# Minibinder Interface on YCII-Related Domain Protein

The target is YCII-related domain protein from Actinomycetes; the sequence used here may be only one domain of it.

Target sequence: MKYLLIMHMDPALWESLAAERQQEVFDGHDTFQEVIRESGEMVVTKALDFPVNTVTVKVRNGAVETAQGPYVPHESFLCGYYVVDVPSKERAVELAALIPDAKLTAVEVREVIHEAGAVV

Starting binder, the first parent sequence: GSYKLTKKQKKRLSEIAEERAKNGGKGAKALEKKDGDYSVKLFPMISKKGKLKFIVNIDSPDSPFPLKLVDLEKLEELAEEDPLVRAVLQ

A model of the two together, with the target as the first chain:
Amino acid sequence: MKYLLIMHMDPALWESLAAERQQEVFDGHDTFQEVIRESGEMVVTKALDFPVNTVTVKVRNGAVETAQGPYVPHESFLCGYYVVDVPSKERAVELAALIPDAKLTAVEVREVIHEAGAVV
Amino acid sequence: GSYKLTKKQKKRLSEIAEERAKNGGKGAKALEKKDGDYSVKLFPMISKKGKLKFIVNIDSPDSPFPLKLVDLEKLEELAEEDPLVRAVLQ
């Protein structure tokens, strides 16, 4: 079963952390990736740009409208994700708890029910 | 002194790792010990190459994100250095 582990980060909280604490978060992600590579559970990971650099796009009455920033204003935003292939939801939750973001903000665990992609 | 796991402890850790690989943690839980604000969770695992490994998650005020992936020899070194790691193995 594949699960999306969705990391959320509060930009204000992140900027408030000392550089040493930020480095610990990066190091924790490196080790987490090593863990899921060694177990064979890793599918993919992506880190995203800061939410202030988001462009929201809508089409209304045939017109393309753009706005700077996320569609839903909030204190924290999707900052990255993992896709893991695991034998159970309990394992996905256990893995999510090892991600540094779970201690700072939160990690959402959501099952992948459909996938399609380009061959590259 | 040097910390060494007994034959019985090694067999138990291996059995937990095998069960966890089969059942994704449902059949055998991680080992855990706490001392105030410090906690250690130990997750025995089988790598995709079939090797016994250990995920060590230490939660402390000084280093809240120290996740490690270690083999048995390194686990013994950690247990020698950290009484709470030693306690979780007992």

All structures and binding effects on this page were computed, not measured, so experiments might show something different.

## The 65 loop and strand 2

The first round tested F65V. In the parent sequence, F65 sat in a binder loop and packed on E24, V25, P100, K103 and L104 of the target. The mutation was predicted to impair binding strongly, and the parent sequence stayed as it was. No reliable placement of the mutant emerged, so contacts for V65 could not be read. Valine is much smaller than phenylalanine and has no ring, so it probably filled less of this site.

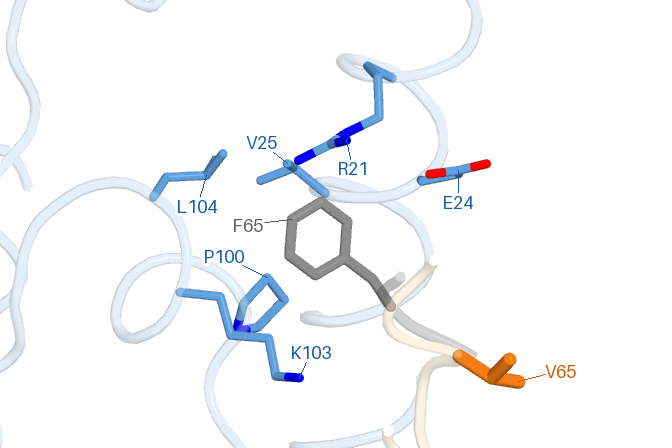
Close-up of F65V, with the old side chain in gray, the new one in orange and target residues R21, E24, V25, P100, K103 and L104 in blue. The close-ups each come from a single predicted structure, whose polar contacts are dashed; a bond that most other predictions lack is treated as absent in the text.

The next round tested F43W. F43, on binder strand 2, packed on E94 and L98 of a target helix. The predicted effect was strongly negative, and the parent sequence was kept. The modelled complex was again too uncertain to assign contacts to W43. Tryptophan is also aromatic but bulkier, so the space beside E94 and L98 may have been too small for it.

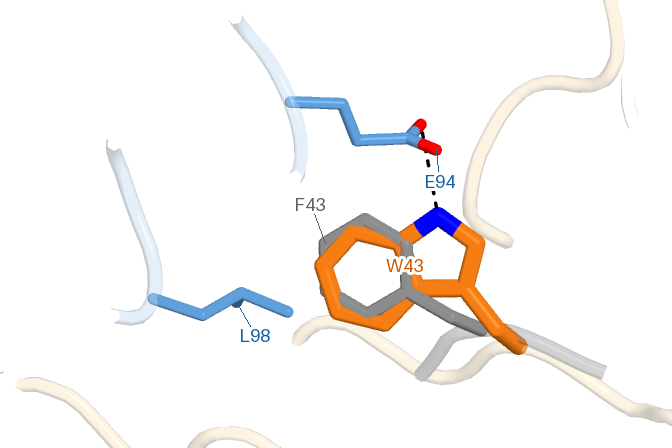
Close-up of F43W with target residues E94 and L98.

Two mutations were then made together, R20E and F65Y. R20, on binder helix 1, formed a salt bridge with target E94 while lying near the like-charged target R91. F65 still had the packing described above. Predicted affinity was far lower, and neither mutation was kept. No dependable contacts could be read for E20 or Y65. Placing a negative charge near target E94 would be expected to cause repulsion, but the pair does not show how much of the loss came from Y65.

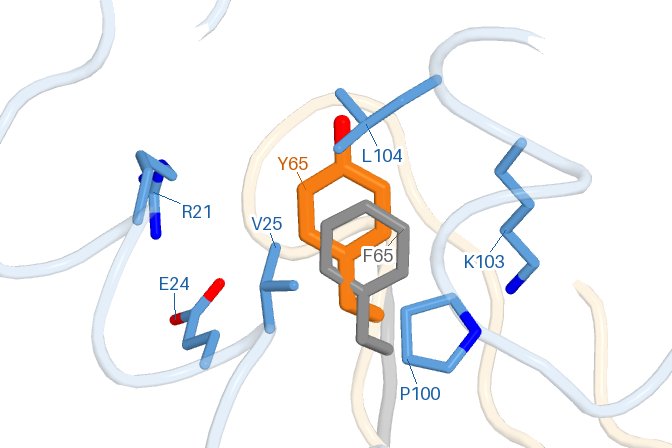
Close-up of F65Y with target residues R21, E24, V25, P100, K103 and L104.

Another pair followed, M45P and F65T. M45, on strand 2, packed on target E38 and S39, and F65 held its place against E24, V25, P100, K103 and L104. Together the mutations were predicted to destabilize the complex severely, so the parent sequence did not change. The new side chains had no trustworthy position. Proline tends to disrupt strands and threonine is small and partly polar, so either could have contributed; the round does not separate them.

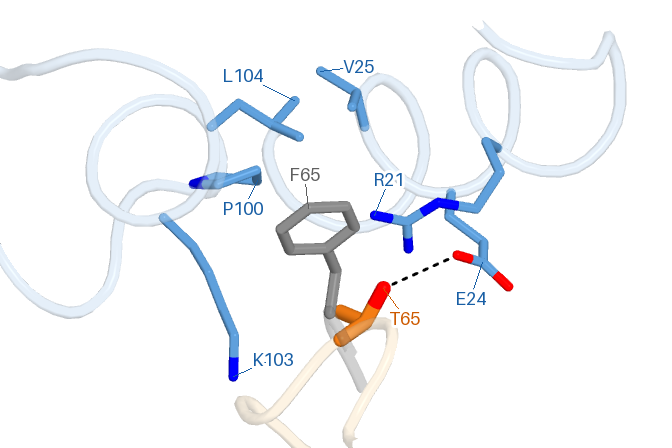
Close-up of F65T with target residues R21, E24, V25, P100, K103 and L104.

F65L was tested alone. The residue it replaced was the same F65, packed against the target's E24, V25, P100, K103 and L104. The mutation was expected to hurt binding, though less drastically than F65V, and it was not carried forward. The contacts of L65 remained unresolved. Leucine is greasy and larger than valine but lacks an aromatic ring, which may be why it was a poor substitute.

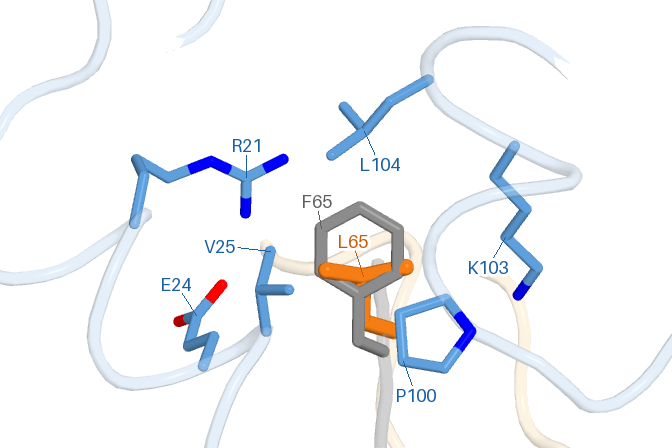
Close-up of F65L with target residues R21, E24, V25, P100, K103 and L104.

## The 25 loop and strands 2 and 3

This round combined G25F and N57D. G25, in a binder loop, had no steady contact with the target, while N57, on strand 3, packed on target L98. Predicted affinity was far higher, and both mutations entered the parent sequence. F25 now packed on target P87 and R91. D57 kept its packing on L98 and formed a salt bridge with target K103, while the one from binder D59 to K103 was lost. New aromatic packing and a better-placed acid may both have helped, but their shares cannot be told apart.

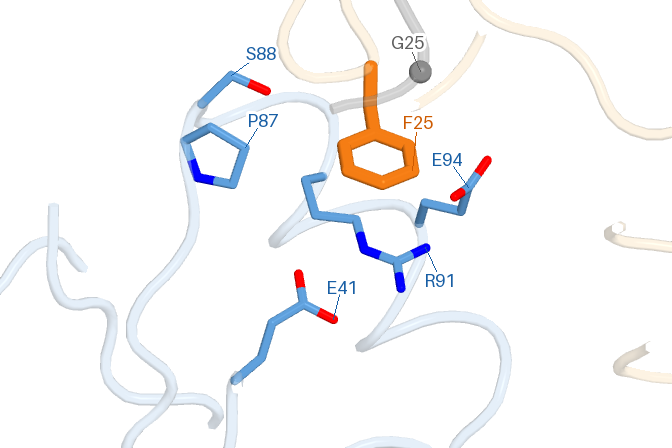
Close-up of G25F with target residues E41, P87, S88, R91 and E94.

F25N came next, replacing the side chain that packed on target P87 and R91. It was predicted to impair binding strongly, and F25 stayed in the parent sequence. N25 packed on target E90 and E94 and formed a hydrogen bond to E94. Binder P64 also gained packing on target R21. However, backbone hydrogen bonds from G24 to target S88 and from D62 to target R21 disappeared, as did K26's packing on S88. Small, polar asparagine probably could not replace the ring's packing, even with its new hydrogen bond.

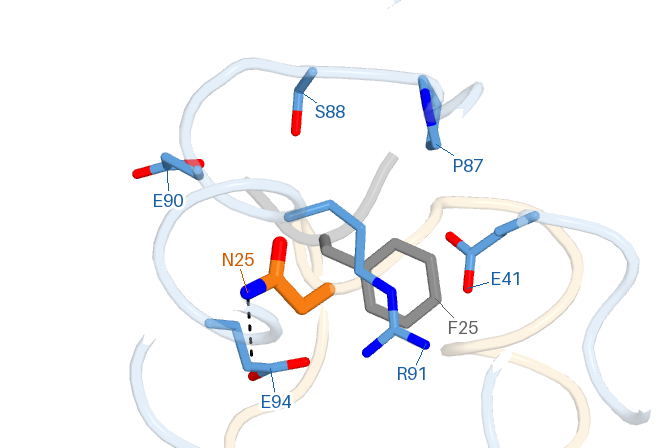
Close-up of F25N with target residues E41, P87, S88, E90, R91 and E94.

R20H and F43R were made together. R20 had its salt bridge with target E94, near R91, and F43 packed on target E94 and L98. The pair was predicted to destabilize the complex, and the parent sequence was retained. H20 had no steady target contact, and R43 only grazed L98. F25 shifted its packing from target P87 and R91 to E94, gaining a backbone hydrogen bond there, while G24 lost its own to S88. The likely cost was the lost salt bridge and ring packing, in unknown proportions.

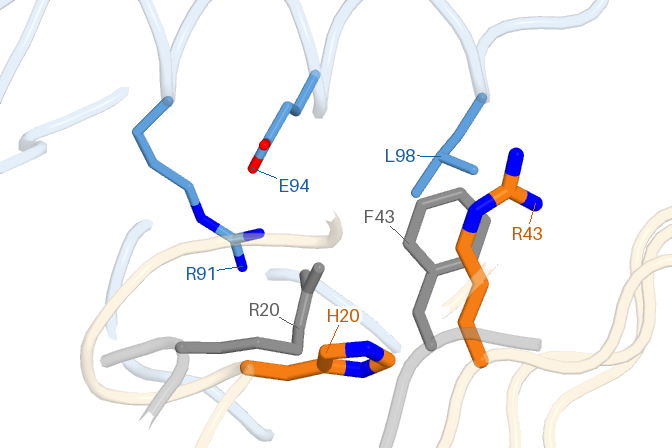
Close-up of R20H and F43R with target residues R91, E94 and L98.

The following round paired F43H with M45V. F43 packed on target E94 and L98; M45, on the same strand, packed on target E38 and S39. The predicted effect was strongly negative, and neither mutation was adopted. The model gave no firm position for H43 or V45. Both replacements are smaller than the originals, and histidine is more polar than phenylalanine, so packing may have suffered at either site.

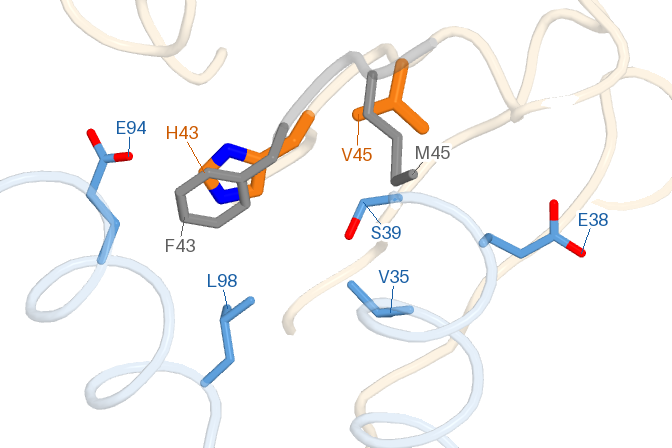
Close-up of F43H and M45V with target residues V35, E38, S39, E94 and L98.

## Loop 30, strand 3 and the E38 edge

A30P changed a loop residue that had no steady contact with the target. It was predicted to improve binding, and P30 joined the parent sequence. P30 made no steady target contact either, so the interface does not explain the gain. Proline is more rigid than alanine and may have helped the loop hold its shape.

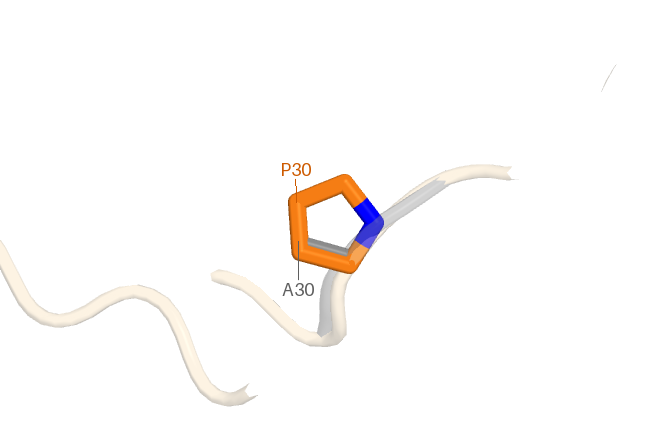
Close-up of A30P, where no target residue is close enough to be drawn.

D59S was tried on strand 3, where D59 now made only marginal contact with target K103. Predicted affinity was far lower, and the parent sequence kept D59. S59 had no steady target contact. Losing a negative charge near the positive K103 is a plausible cause, although so slight a contact does not account for the size of the drop.

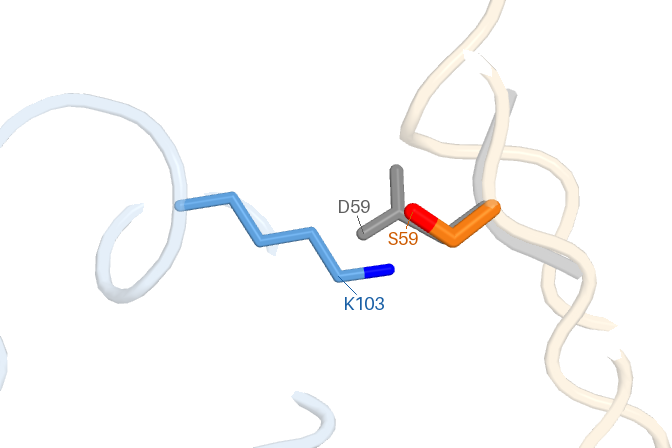
Close-up of D59S with target residue K103.

S47T was made on strand 2, where S47 packed on target E38. The mutation was expected to help binding and was carried forward. T47 still packed on E38. Binder K53 began to pack on E38 as well, while M45 stopped doing so. Threonine's extra methyl group may have favored the strand or its packing, but the small change in contacts leaves the gain only partly explained.

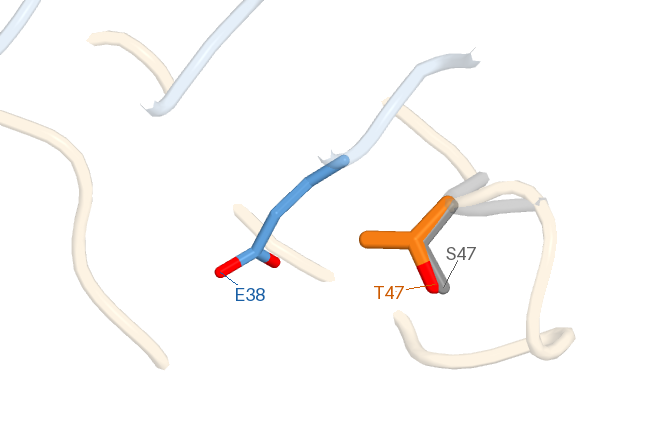
Close-up of S47T with target residue E38.

A28L and K48R were tested together. A28, in a loop, lightly touched target E94, while loop residue K48 shared a backbone-to-backbone hydrogen bond with target E38. The pair was predicted to impair binding, and the parent sequence was left alone. L28 touched E94 no more firmly than before. R48 kept the backbone bond and packed on target G40, but binder L67 lost its backbone hydrogen bond to target T31. That loss may have mattered, though the contacts do not show which mutation caused it.

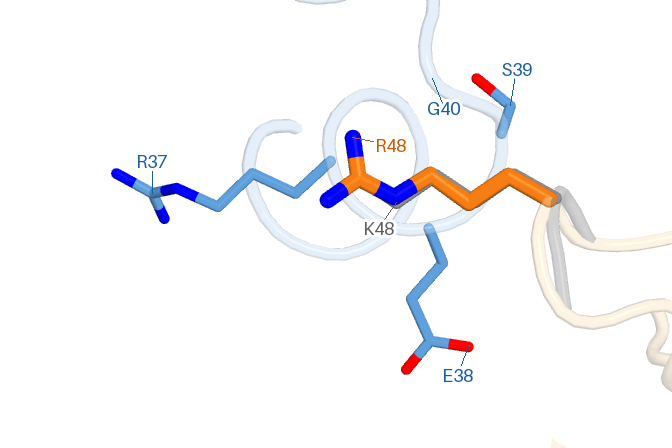
Close-up of K48R with target residues R37, E38, S39 and G40.

## The 25 and 65 loops together

F25L and F65Y were combined. F25 packed on target P87 and R91, and F65 on target E24, V25, P100, K103 and L104. Predicted affinity was far lower, and both phenylalanines remained in the parent sequence. L25 packed on target E90, R91 and E94, but Y65 was left with only slight contact with E24. G24's backbone hydrogen bond to target S88 and K26's packing there were also lost. The loss of packing around position 65 is the likeliest cause, but the pair does not isolate it.

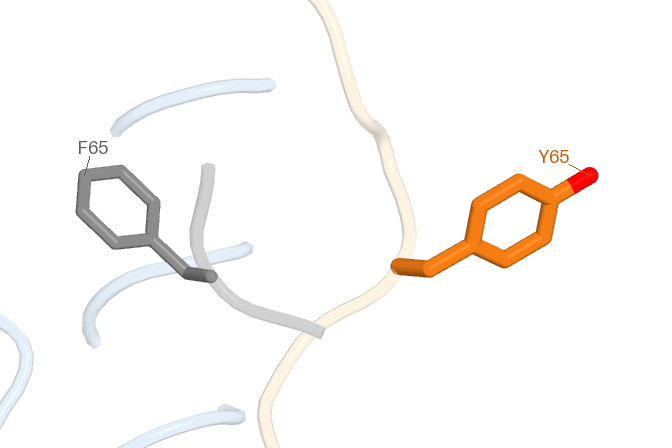
Close-up of F65Y with the old binder laid onto the new pose, where no target residue is close enough to be drawn.

K68Q was made on strand 4, where K68 lightly touched target T31. The predicted effect was close to neutral, and the parent sequence was not changed. Q68 touched T31 just as lightly. Binder P64 lost its packing on target R21 and its backbone hydrogen bond to K103, and F65 no longer packed on E24. With so little contact at position 68, its charge probably mattered little; why the other losses cost nothing is unclear.

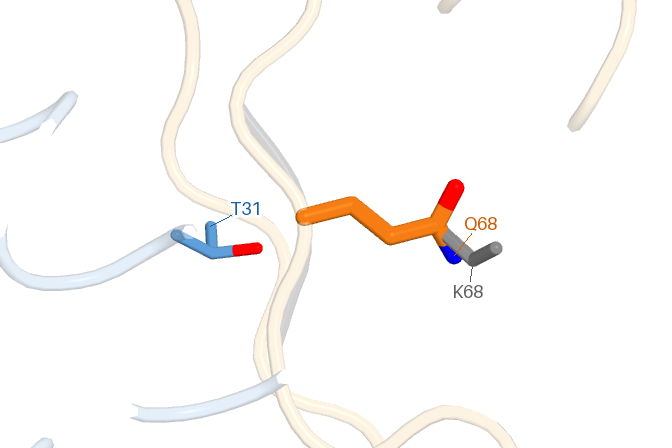
Close-up of K68Q with target residue T31.

F65W replaced the phenylalanine that packed on target E24, V25, P100, K103 and L104. It was predicted to leave binding about the same, and F65 was retained. W65 kept all of those contacts except E24. Its large aromatic side chain probably preserved most of the packing.

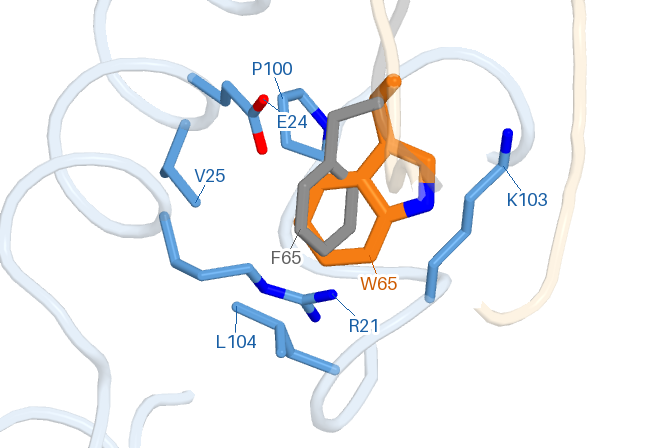
Close-up of F65W with target residues R21, E24, V25, P100, K103 and L104.

## The final binder

The best design overall carried G25F, N57D, A30P and S47T, and its predicted affinity was far higher than that of the starting binder.

Final binder sequence: GSYKLTKKQKKRLSEIAEERAKNGFKGAKPLEKKDGDYSVKLFPMITKKGKLKFIVDIDSPDSPFPLKLVDLEKLEELAEEDPLVRAVLQ

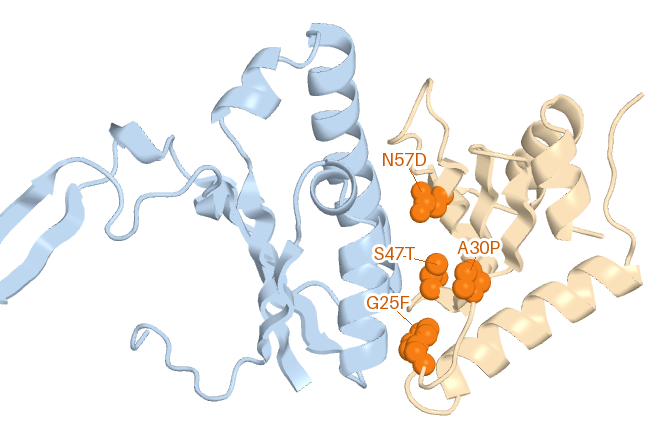
The whole final complex, with the target in pale blue, the binder in pale orange and the side chains that differ from the start as orange spheres.

## What this target wants from a binder

The predictions favor a large aromatic side chain at binder position 65, against target V25, P100, K103 and L104. Phenylalanine and tryptophan scored alike there, while valine and leucine each hurt when tested alone. Threonine and tyrosine failed only in pairs, so their own effects are less certain.

At position 43, beside target E94 and L98, phenylalanine was favored. Tryptophan hurt by itself; arginine and histidine did so only alongside other mutations. Position 25 favored phenylalanine over asparagine near target P87 and R91, but its advantage over glycine was never separated from N57D.

Charge should complement the target. The predictions favor acids at positions 57 and 59 near target K103, with the clearest support at 59. A positive side chain at 20 suits target E94, though its replacements were tested only in pairs. Threonine at 47 and proline at 30 were each favored alone, while 68 accepted either lysine or glutamine.

I55, L67 and L69 also packed on the target in the final model, but were never mutated, so keeping them is the cautious choice. The main things to avoid are shrinking the side chain at 65, enlarging the one at 43 to tryptophan, and removing the acid at 59.